The target is a UmuC domain-containing protein from Gammaproteobacteria.

Target sequence: MFAIVDVNSFYASCEKAFRPDLRDAPVVVLSNNDGCIIARSKEAKALGIRMGVPWFQVKKKNFPIKVNVLSSNYALYADMSNRVMTVLGTLAPRLEVYSIDEAFMDVSGVECSTDYEAFGQQVRSEVRAATGLTVGVGPTKTLAKSAQWSSKEWPQFMVRRLNRFF

Starting nanobody, numbered sequentially along the chain: QVQLQESGGGLVQPGGSLRLSCAASGSIFRIRDMGWYRQAPGKQREQVATIDSYGDTEYADSVKGRFTISRDNAKNTVYLQMNSLKPEDTAVYYCNALAWINRGILKSSWGQGTQVTVSS

Folding the sequences together gives this model.
């Protein structure tokens, strides 16, 4: 029985974590091999900036505010990932790391003692406190079956995340 | 590294349909995003449709309701069903994948492109 945890806009959020001047600014992160946009902050998404295109094509557009453009810093991302995964490991008996920004948490023990919405909020709070990053917490196939067994409130929390699986 | 092979392009009448396929192969830990982009002569490459590992899709406004992207994760393949084709859809269509080559490194890879021609 597993919940999926993913870090919102991971590369862009990592770049913002140590840059107070970027806190509310649009940020894009470029692939080192072809200069294509591989991550965008929510502010950059709101400007209509699309993933997967070379930045040199996008920068021809006039944006109402400066867009901050960064190359990928994998050393930073690896360090931040380790911090996130360490926090997640303290909150569940088993953790399966799926990628630099995604993990599955074993929530078997949580089903017996608390509602899953409160658990998801605890995970977000603890990751935010330790790293400054915001995570999404959502259902898996195993967790969806377990949530059918547990609280009425858990299905509503999980529905907001269901599209991330399908 | 990662190789992408497009297929399914060709010549079609306005109002017709085509289905593009793109298969990814090579040294892949996991594919995060796949997508279709197009470039008409004298124009910039533009996003047509993308699909992430969760199945969430994004479409260009010009193709919404006519094109459908889908993926088969077991085959590392993405499809673009193109219906109600217009002469304006004429372009070279490129497949793109954002793929993990290991747990921590994300690489962008492009196919060679397939020509779609909608002749009026």
């Amino acid at each position: 029985m597993f919940a999926i945890v993913d870090v919102n806009s991971f590369y862009a959020s990592c770049e913002k974590a140590f840059r107070p001047d970027l806190r509310d600014a649009p940020v894009v992160v470029l692939s080192n091999n072809d200069g294509c946009i591989i991550a965008r902050s929510k502010e950059a998404k709101a400007l209509g900036i699309r993933m997967g295109v070379p930045w040199f094509q996008v920068k021809k557009k006039n944006f109402p505010i400066k867009v901050n453009v960064l190359s990928s810093n994998y050393a930073l991302y690896a360090d931040m990932s380790n911090r996130v995964m360490t926090v997640l490991g303290t909150l569940a008996p088993r953790l399966e790391v799926y990628s630099i920004d995604e993990a599955f948490m074993d929530v078997s023990g949580v089903e017996c003692s608390t509602d899953y919405e409160a658990f998801g909020q605890q995970v977000r709070s603890e990751v935010r406190a330790a790293t400054g990053l915001t995570v999404g917490v959502g259902p898996t196939k195993t967790l969806a079956k377990s949530a059918q067994w547990s609280s009425k409130e858990w299905p509503q929390f999980m529905v907001r995340r269901l599209n991330r699986f399908f | 590294q990662v190789q992408l092979q497009e297929s399914g392009g060709g010549l079609v009448q306005p109002g017709g349909s085509l289905r593009l396929s793109c298969a990814a192969s090579g040294s892949i830990f996991r594919i995060r995003d796949m997508g279709w982009y197009r470039q008409a002569p004298g124009k910039q490459r533009e996003q047509v449709a993308t699909i992430d590992s969760y199945g969430d899709t994004e479409y260009a406004d010009s193709v919404k309701g006519r094109f459908t992207i889908s993926r088969d994760n077991a085959k590392n393949t993405v499809y673009l069903q193109m219906n109600s084709l217009k002469p304006e859809d004429t372009a070279v269509y490129y497949c793109n994948a954002l793929a993990w080559i290991n747990r921590g490194i994300l690489k962008s890879s492009w196919g060679q492109g397939t020509q779609v021609t909608v002749s009026s």

All structures and binding outcomes described here are computed predictions, not measurements.

## Candidate 1: positions 103 and 106

Relative to the starting nanobody, the first template, Arg103→Thr + Leu106→Phe is predicted to bind worse. In the template's CDR3, Arg103 hydrogen-bonds to the target backbone at Val97 and Ile100, while Leu106 rests against target Tyr11 and Ile38. The candidate cannot be placed reliably on the target, so its contacts offer no explanation. Neither substitution is kept.

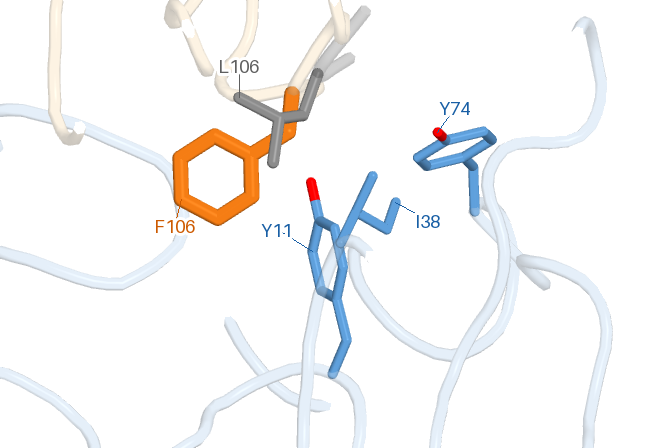
Leu106→Phe, with the old side chain gray, the new one orange, and target Tyr11, Ile38 and Tyr74 blue. These views use one predicted model apiece and draw its polar contacts as dashes; the discussion ignores those that don't recur across predictions.

## Candidate 2: position 106

In the model, Leu106→Ile seems favorable to binding. Isoleucine retains the contacts with target Tyr11 and Ile38, though not the backbone hydrogen bond to Tyr74. Elsewhere, binder Tyr54 gains a hydrogen bond to target Asp6, and binder Trp100 leaves target Ile100. The differently branched side chain may seat the loop better. This candidate becomes the template.

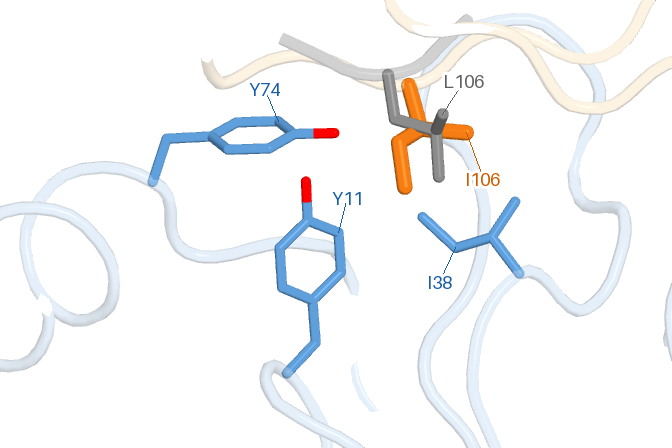
Leu106→Ile beside target Tyr11, Ile38 and Tyr74.

## Candidate 3: positions 55 and 108

Gly55→Pro + Ser108→Thr gives a loss in computed affinity. Binder Gly55, in CDR2, has no stable partner, whereas Ser108, in CDR3, hydrogen-bonds to the target loop residues Asn33 and Asp34. Proline restricts the backbone and threonine adds bulk, but without a trustworthy model of the complex the cause remains open. The template stands.

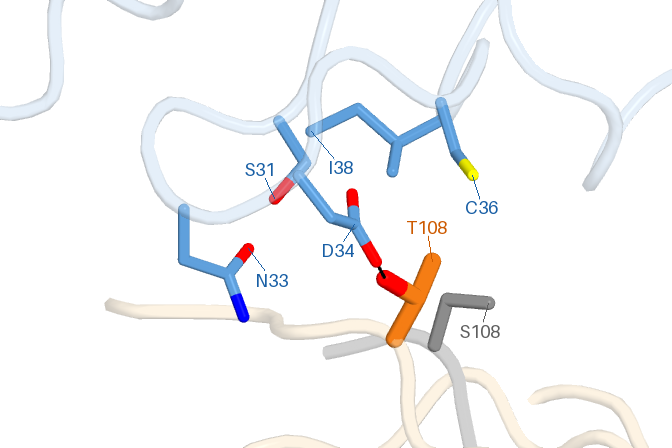
Ser108→Thr near target Asn33, Asp34 and Cys36.

## Candidate 4: positions 29 and 104

When Phe29→Tyr + Gly104→Pro is introduced, predicted binding improves. Binder residue 29, in CDR1, only grazes target Tyr98 in either form. Pro104 preserves the backbone hydrogen bond to target Tyr11 and adds packing against Ala78, perhaps also stiffening CDR3. The nanobody shifts: its Trp100 engages target Tyr11 and Ile100, while its Arg30 loses a salt bridge to target Glu102. Both substitutions are carried forward, their separate contributions unknown.

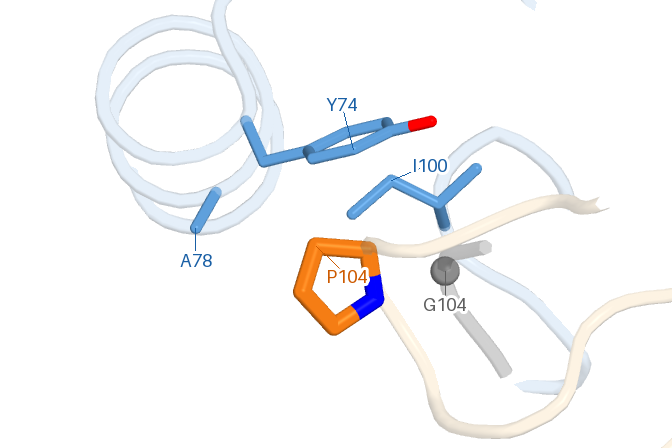
Gly104→Pro with target Tyr74, Ala78 and Ile100.

## Candidate 5: positions 100 and 106

The computed verdict on Trp100→Phe + Ile106→Lys is improved binding. Phenylalanine gives up tryptophan's hydrogen bond to target Tyr11 but nestles among target Tyr11, Ser99, Ile100 and Asp101. Lysine lies along target Tyr11 and Ile38 and hydrogen-bonds to the Ile38 backbone, as suits a long hydrocarbon stem with a polar tip. The binder resettles, restoring its Arg30 salt bridge. The pair enters the template.

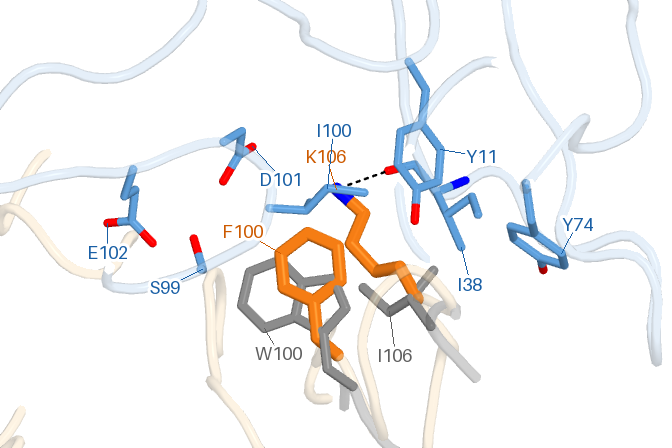
Trp100→Phe + Ile106→Lys among target Tyr11, Ile38, Ser99, Ile100 and Asp101.

## Candidate 6: position 55

Relative to the template, Gly55→Pro alone is expected to bind worse. Neither residue holds a steady contact, yet the binder moves, and its Arg30 loses target Ser99 and Glu102. New packing against target Phe166 apparently does not compensate. Proline may act indirectly, by constraining the shape of CDR2, and is not retained.

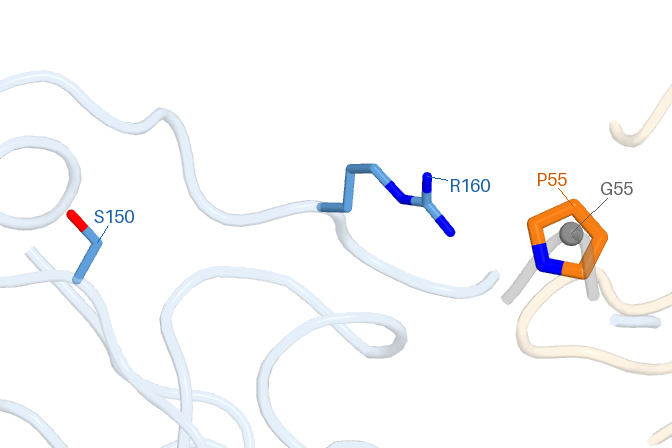
Gly55→Pro with target Ser150 and Arg160.

## Candidate 7: position 29

Placed in the template, Tyr29→Gln appears strongly unfavorable to modelled binding. The tyrosine lies against Ser99 on a target strand, whereas glutamine finds no lasting partner. A broad aromatic ring probably covers this surface better than a flexible amide can. Tyrosine stays.

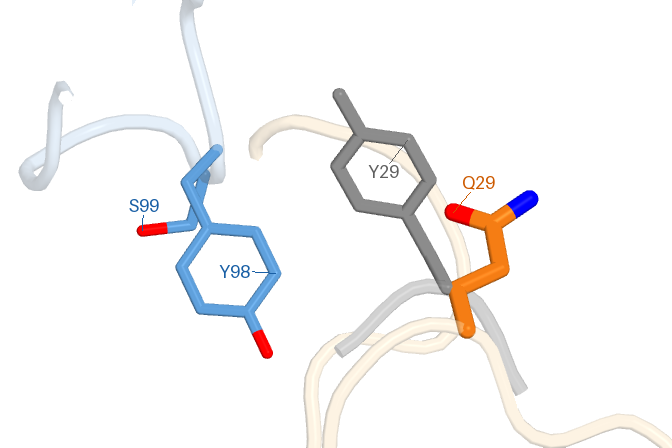
Tyr29→Gln beside target Tyr98 and Ser99.

## Candidate 8: positions 33 and 103

Asp33→Trp + Arg103→Ile brings a large loss in predicted affinity. Tryptophan, in CDR1, makes fuller contact with target Met51 than aspartate does. Isoleucine, however, forfeits arginine's hydrogen bond to target Ser81 and scarcely reaches target Ile100. In the shifted complex, binder Phe100 and Lys106 each lose an interaction with target Tyr11. Either substitution could be responsible, and both are dropped.

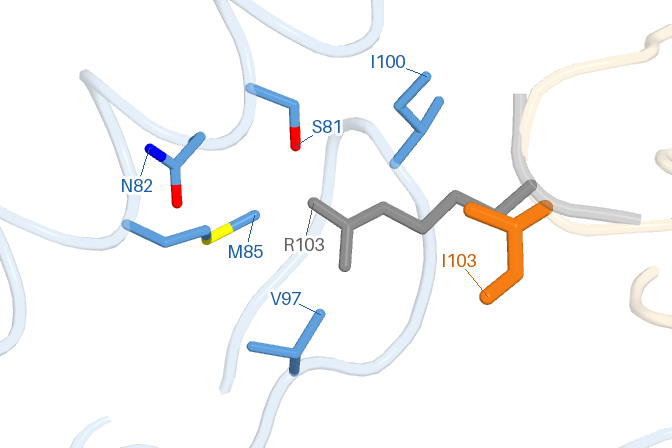
Arg103→Ile near target Ser81, Asn82 and Ile100.

## Candidate 9: position 30

When Arg30→Asn is introduced, computed binding is greatly weakened. This CDR1 arginine stretches across target Tyr98 and Ser99 and pairs with Glu102. Asparagine, short and neutral, merely brushes the first two and cannot form the salt bridge. Binder Ser108 also loses target Cys36 and Gly52 as the complex rearranges. Both reach and charge seem to matter, and the template keeps arginine.

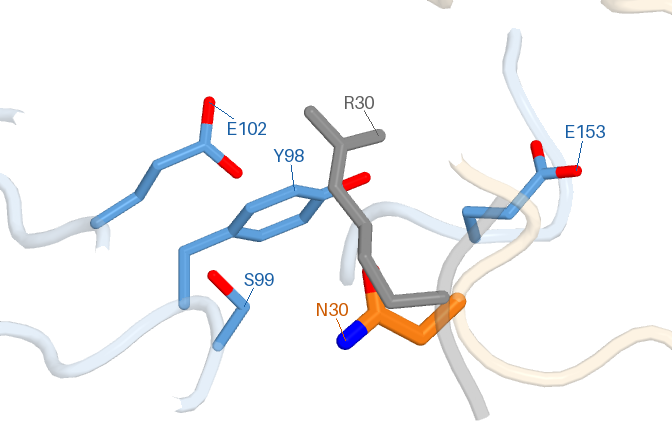
Arg30→Asn with target Tyr98, Ser99 and Glu102.

## Candidate 10: positions 33 and 98

The predicted verdict on Asp33→Gly + Leu98→Gln is much worse binding. Both original residues meet target Met51, the aspartate only marginally. Afterward neither does: glutamine lies against target Ile38, and glycine just skims target Trp154. Binder Ser108 again loses its partners. Removing nonpolar cover from the methionine is a plausible cause, though not an isolated one. The template is unchanged.

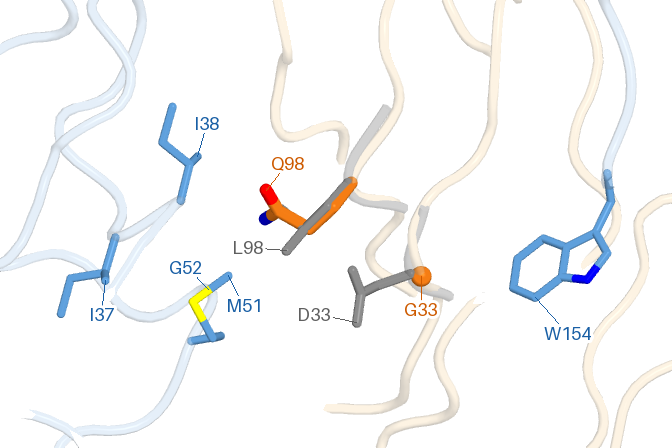
Asp33→Gly + Leu98→Gln with target Ile38, Met51 and Trp154.

## Candidate 11: positions 29 and 104

Compared with the template, Tyr29→Phe + Pro104→Arg is predicted to bind worse. The aromatic ring moves from target Ser99 to Tyr98. Arginine keeps the backbone hydrogen bond to target Tyr11 but trades proline's contact with target Tyr74 for one with Ile100, and binder Phe100 slips off Tyr11. The loss may reflect a looser CDR3, the displaced ring, or both. Neither substitution is adopted.

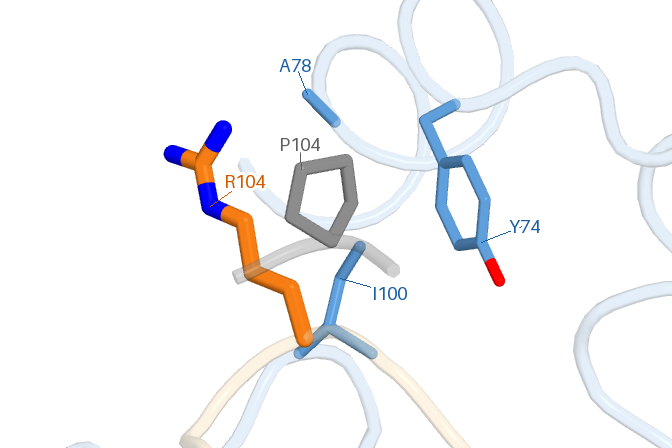
Pro104→Arg near target Tyr74, Ala78 and Ile100.

## Candidate 12: positions 55 and 100

Gly55→Asp + Phe100→Tyr seems favorable to computed binding. Tyrosine still packs against target Tyr11, Ile100 and Asp101, and exchanges the Ser99 contact for a hydrogen bond to Asp101, a natural partner for a hydroxyl. The new aspartate makes only glancing contact with target Lys141, although their opposite charges may help. The two share the credit and join the template.

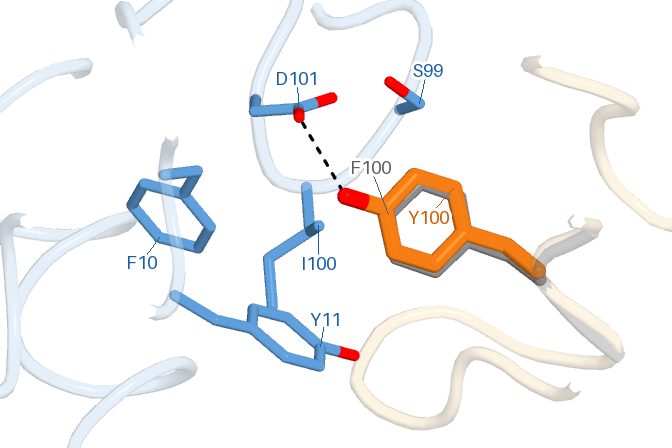
Phe100→Tyr among target Tyr11, Ile100 and Asp101.

## Candidate 13: positions 98 and 100

Leu98→Asn + Tyr100→Asn produces a large loss in modelled affinity. Small amides replace the leucine that covers target Met51 and the ring that spans target Tyr11, Ile100 and Asp101. No dependable binding geometry emerges, so lost packing is an inference from the template alone. Both substitutions are discarded.

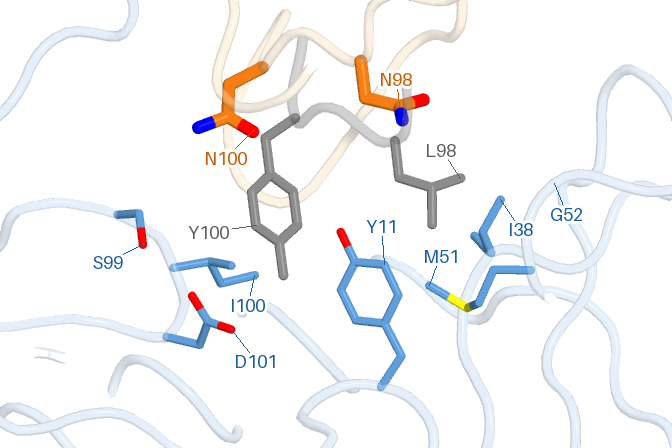
Leu98→Asn + Tyr100→Asn with target Tyr11, Met51, Ile100 and Asp101.

## Candidate 14: position 98

With Leu98→Met in the template, predicted binding is weakened. Methionine retains target Met51 and also reaches Ile38. The nanobody shifts, however, parting its Ser108 from target Cys36 and costing its framework Trp110 the packing against target Gly52 and Val53. Shape, as well as hydrophobicity, appears to count here. Leucine remains.

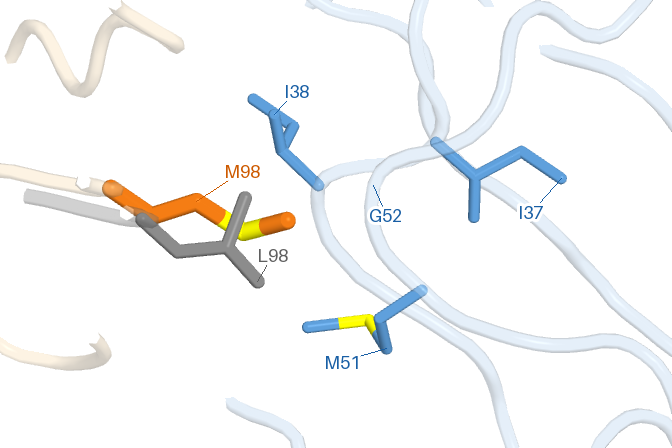
Leu98→Met beside target Ile38, Met51 and Gly52.

## Candidate 15: position 54

The computed verdict on Tyr54→Arg is essentially steady binding. This CDR2 tyrosine contacts target Ile4 and Asp6 and hydrogen-bonds to Glu102. In a shifted pose, arginine instead forms a salt bridge with target Asp6 and a hydrogen bond to Asn8. One set of interactions seems to offset the other, and the template keeps tyrosine.

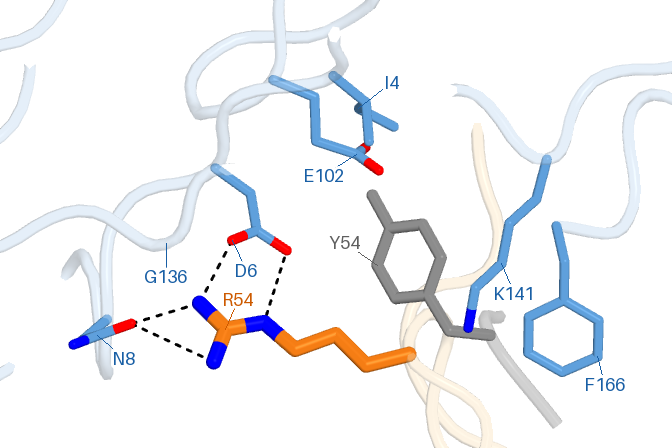
Tyr54→Arg with target Ile4, Asp6, Asn8 and Glu102.

## What the target favors

The best design is candidate 12, which carries Phe29→Tyr + Gly55→Asp + Trp100→Tyr + Gly104→Pro + Leu106→Lys. It is predicted to bind far better than the starting nanobody, through a confidently modelled interface.

Final sequence: QVQLQESGGGLVQPGGSLRLSCAASGSIYRIRDMGWYRQAPGKQREQVATIDSYDDTEYADSVKGRFTISRDNAKNTVYLQMNSLKPEDTAVYYCNALAYINRPIKKSSWGQGTQVTVSS

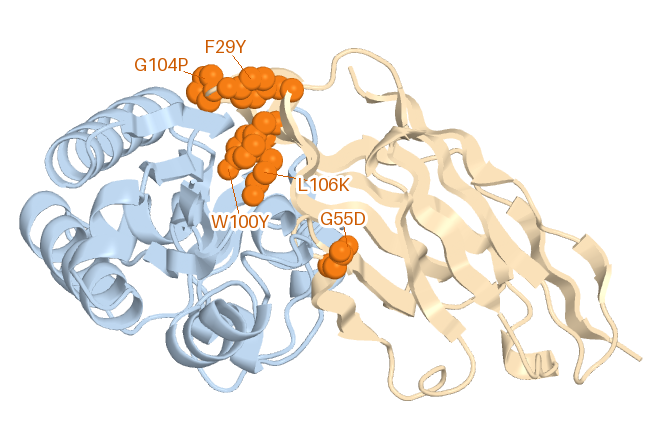
The final complex, with the target pale blue, the binder pale orange, and side chains that differ from the start as orange spheres.

In CDR1, the predictions favor an aromatic residue at 29, with tyrosine lying against target Ser99, and an arginine at 30 that reaches target Glu102. Single substitutions support both. Binder Arg32, never varied, pairs with the target's acidic Asp6, Asp101 and Glu102, and binder position 54 accepts tyrosine or arginine beside this patch.

In CDR3, they favor leucine at 98 against target Met51, tyrosine at 100 against target Tyr11 and Asp101, proline at 104 against target Tyr74, and lysine at 106 along target Tyr11 and Ile38. Binder Arg103 adds hydrogen bonds to target Ser81 and Asn82. Most of these preferences rest on paired substitutions and are less certain.

The predictions disfavor proline at binder position 55, methionine at 98, and amide side chains at 29 or 30. Pairs that put amides at 98 or 100, or remove Arg103, also fare poorly. A new local contact is best judged by whether the rest of the interface stays in place.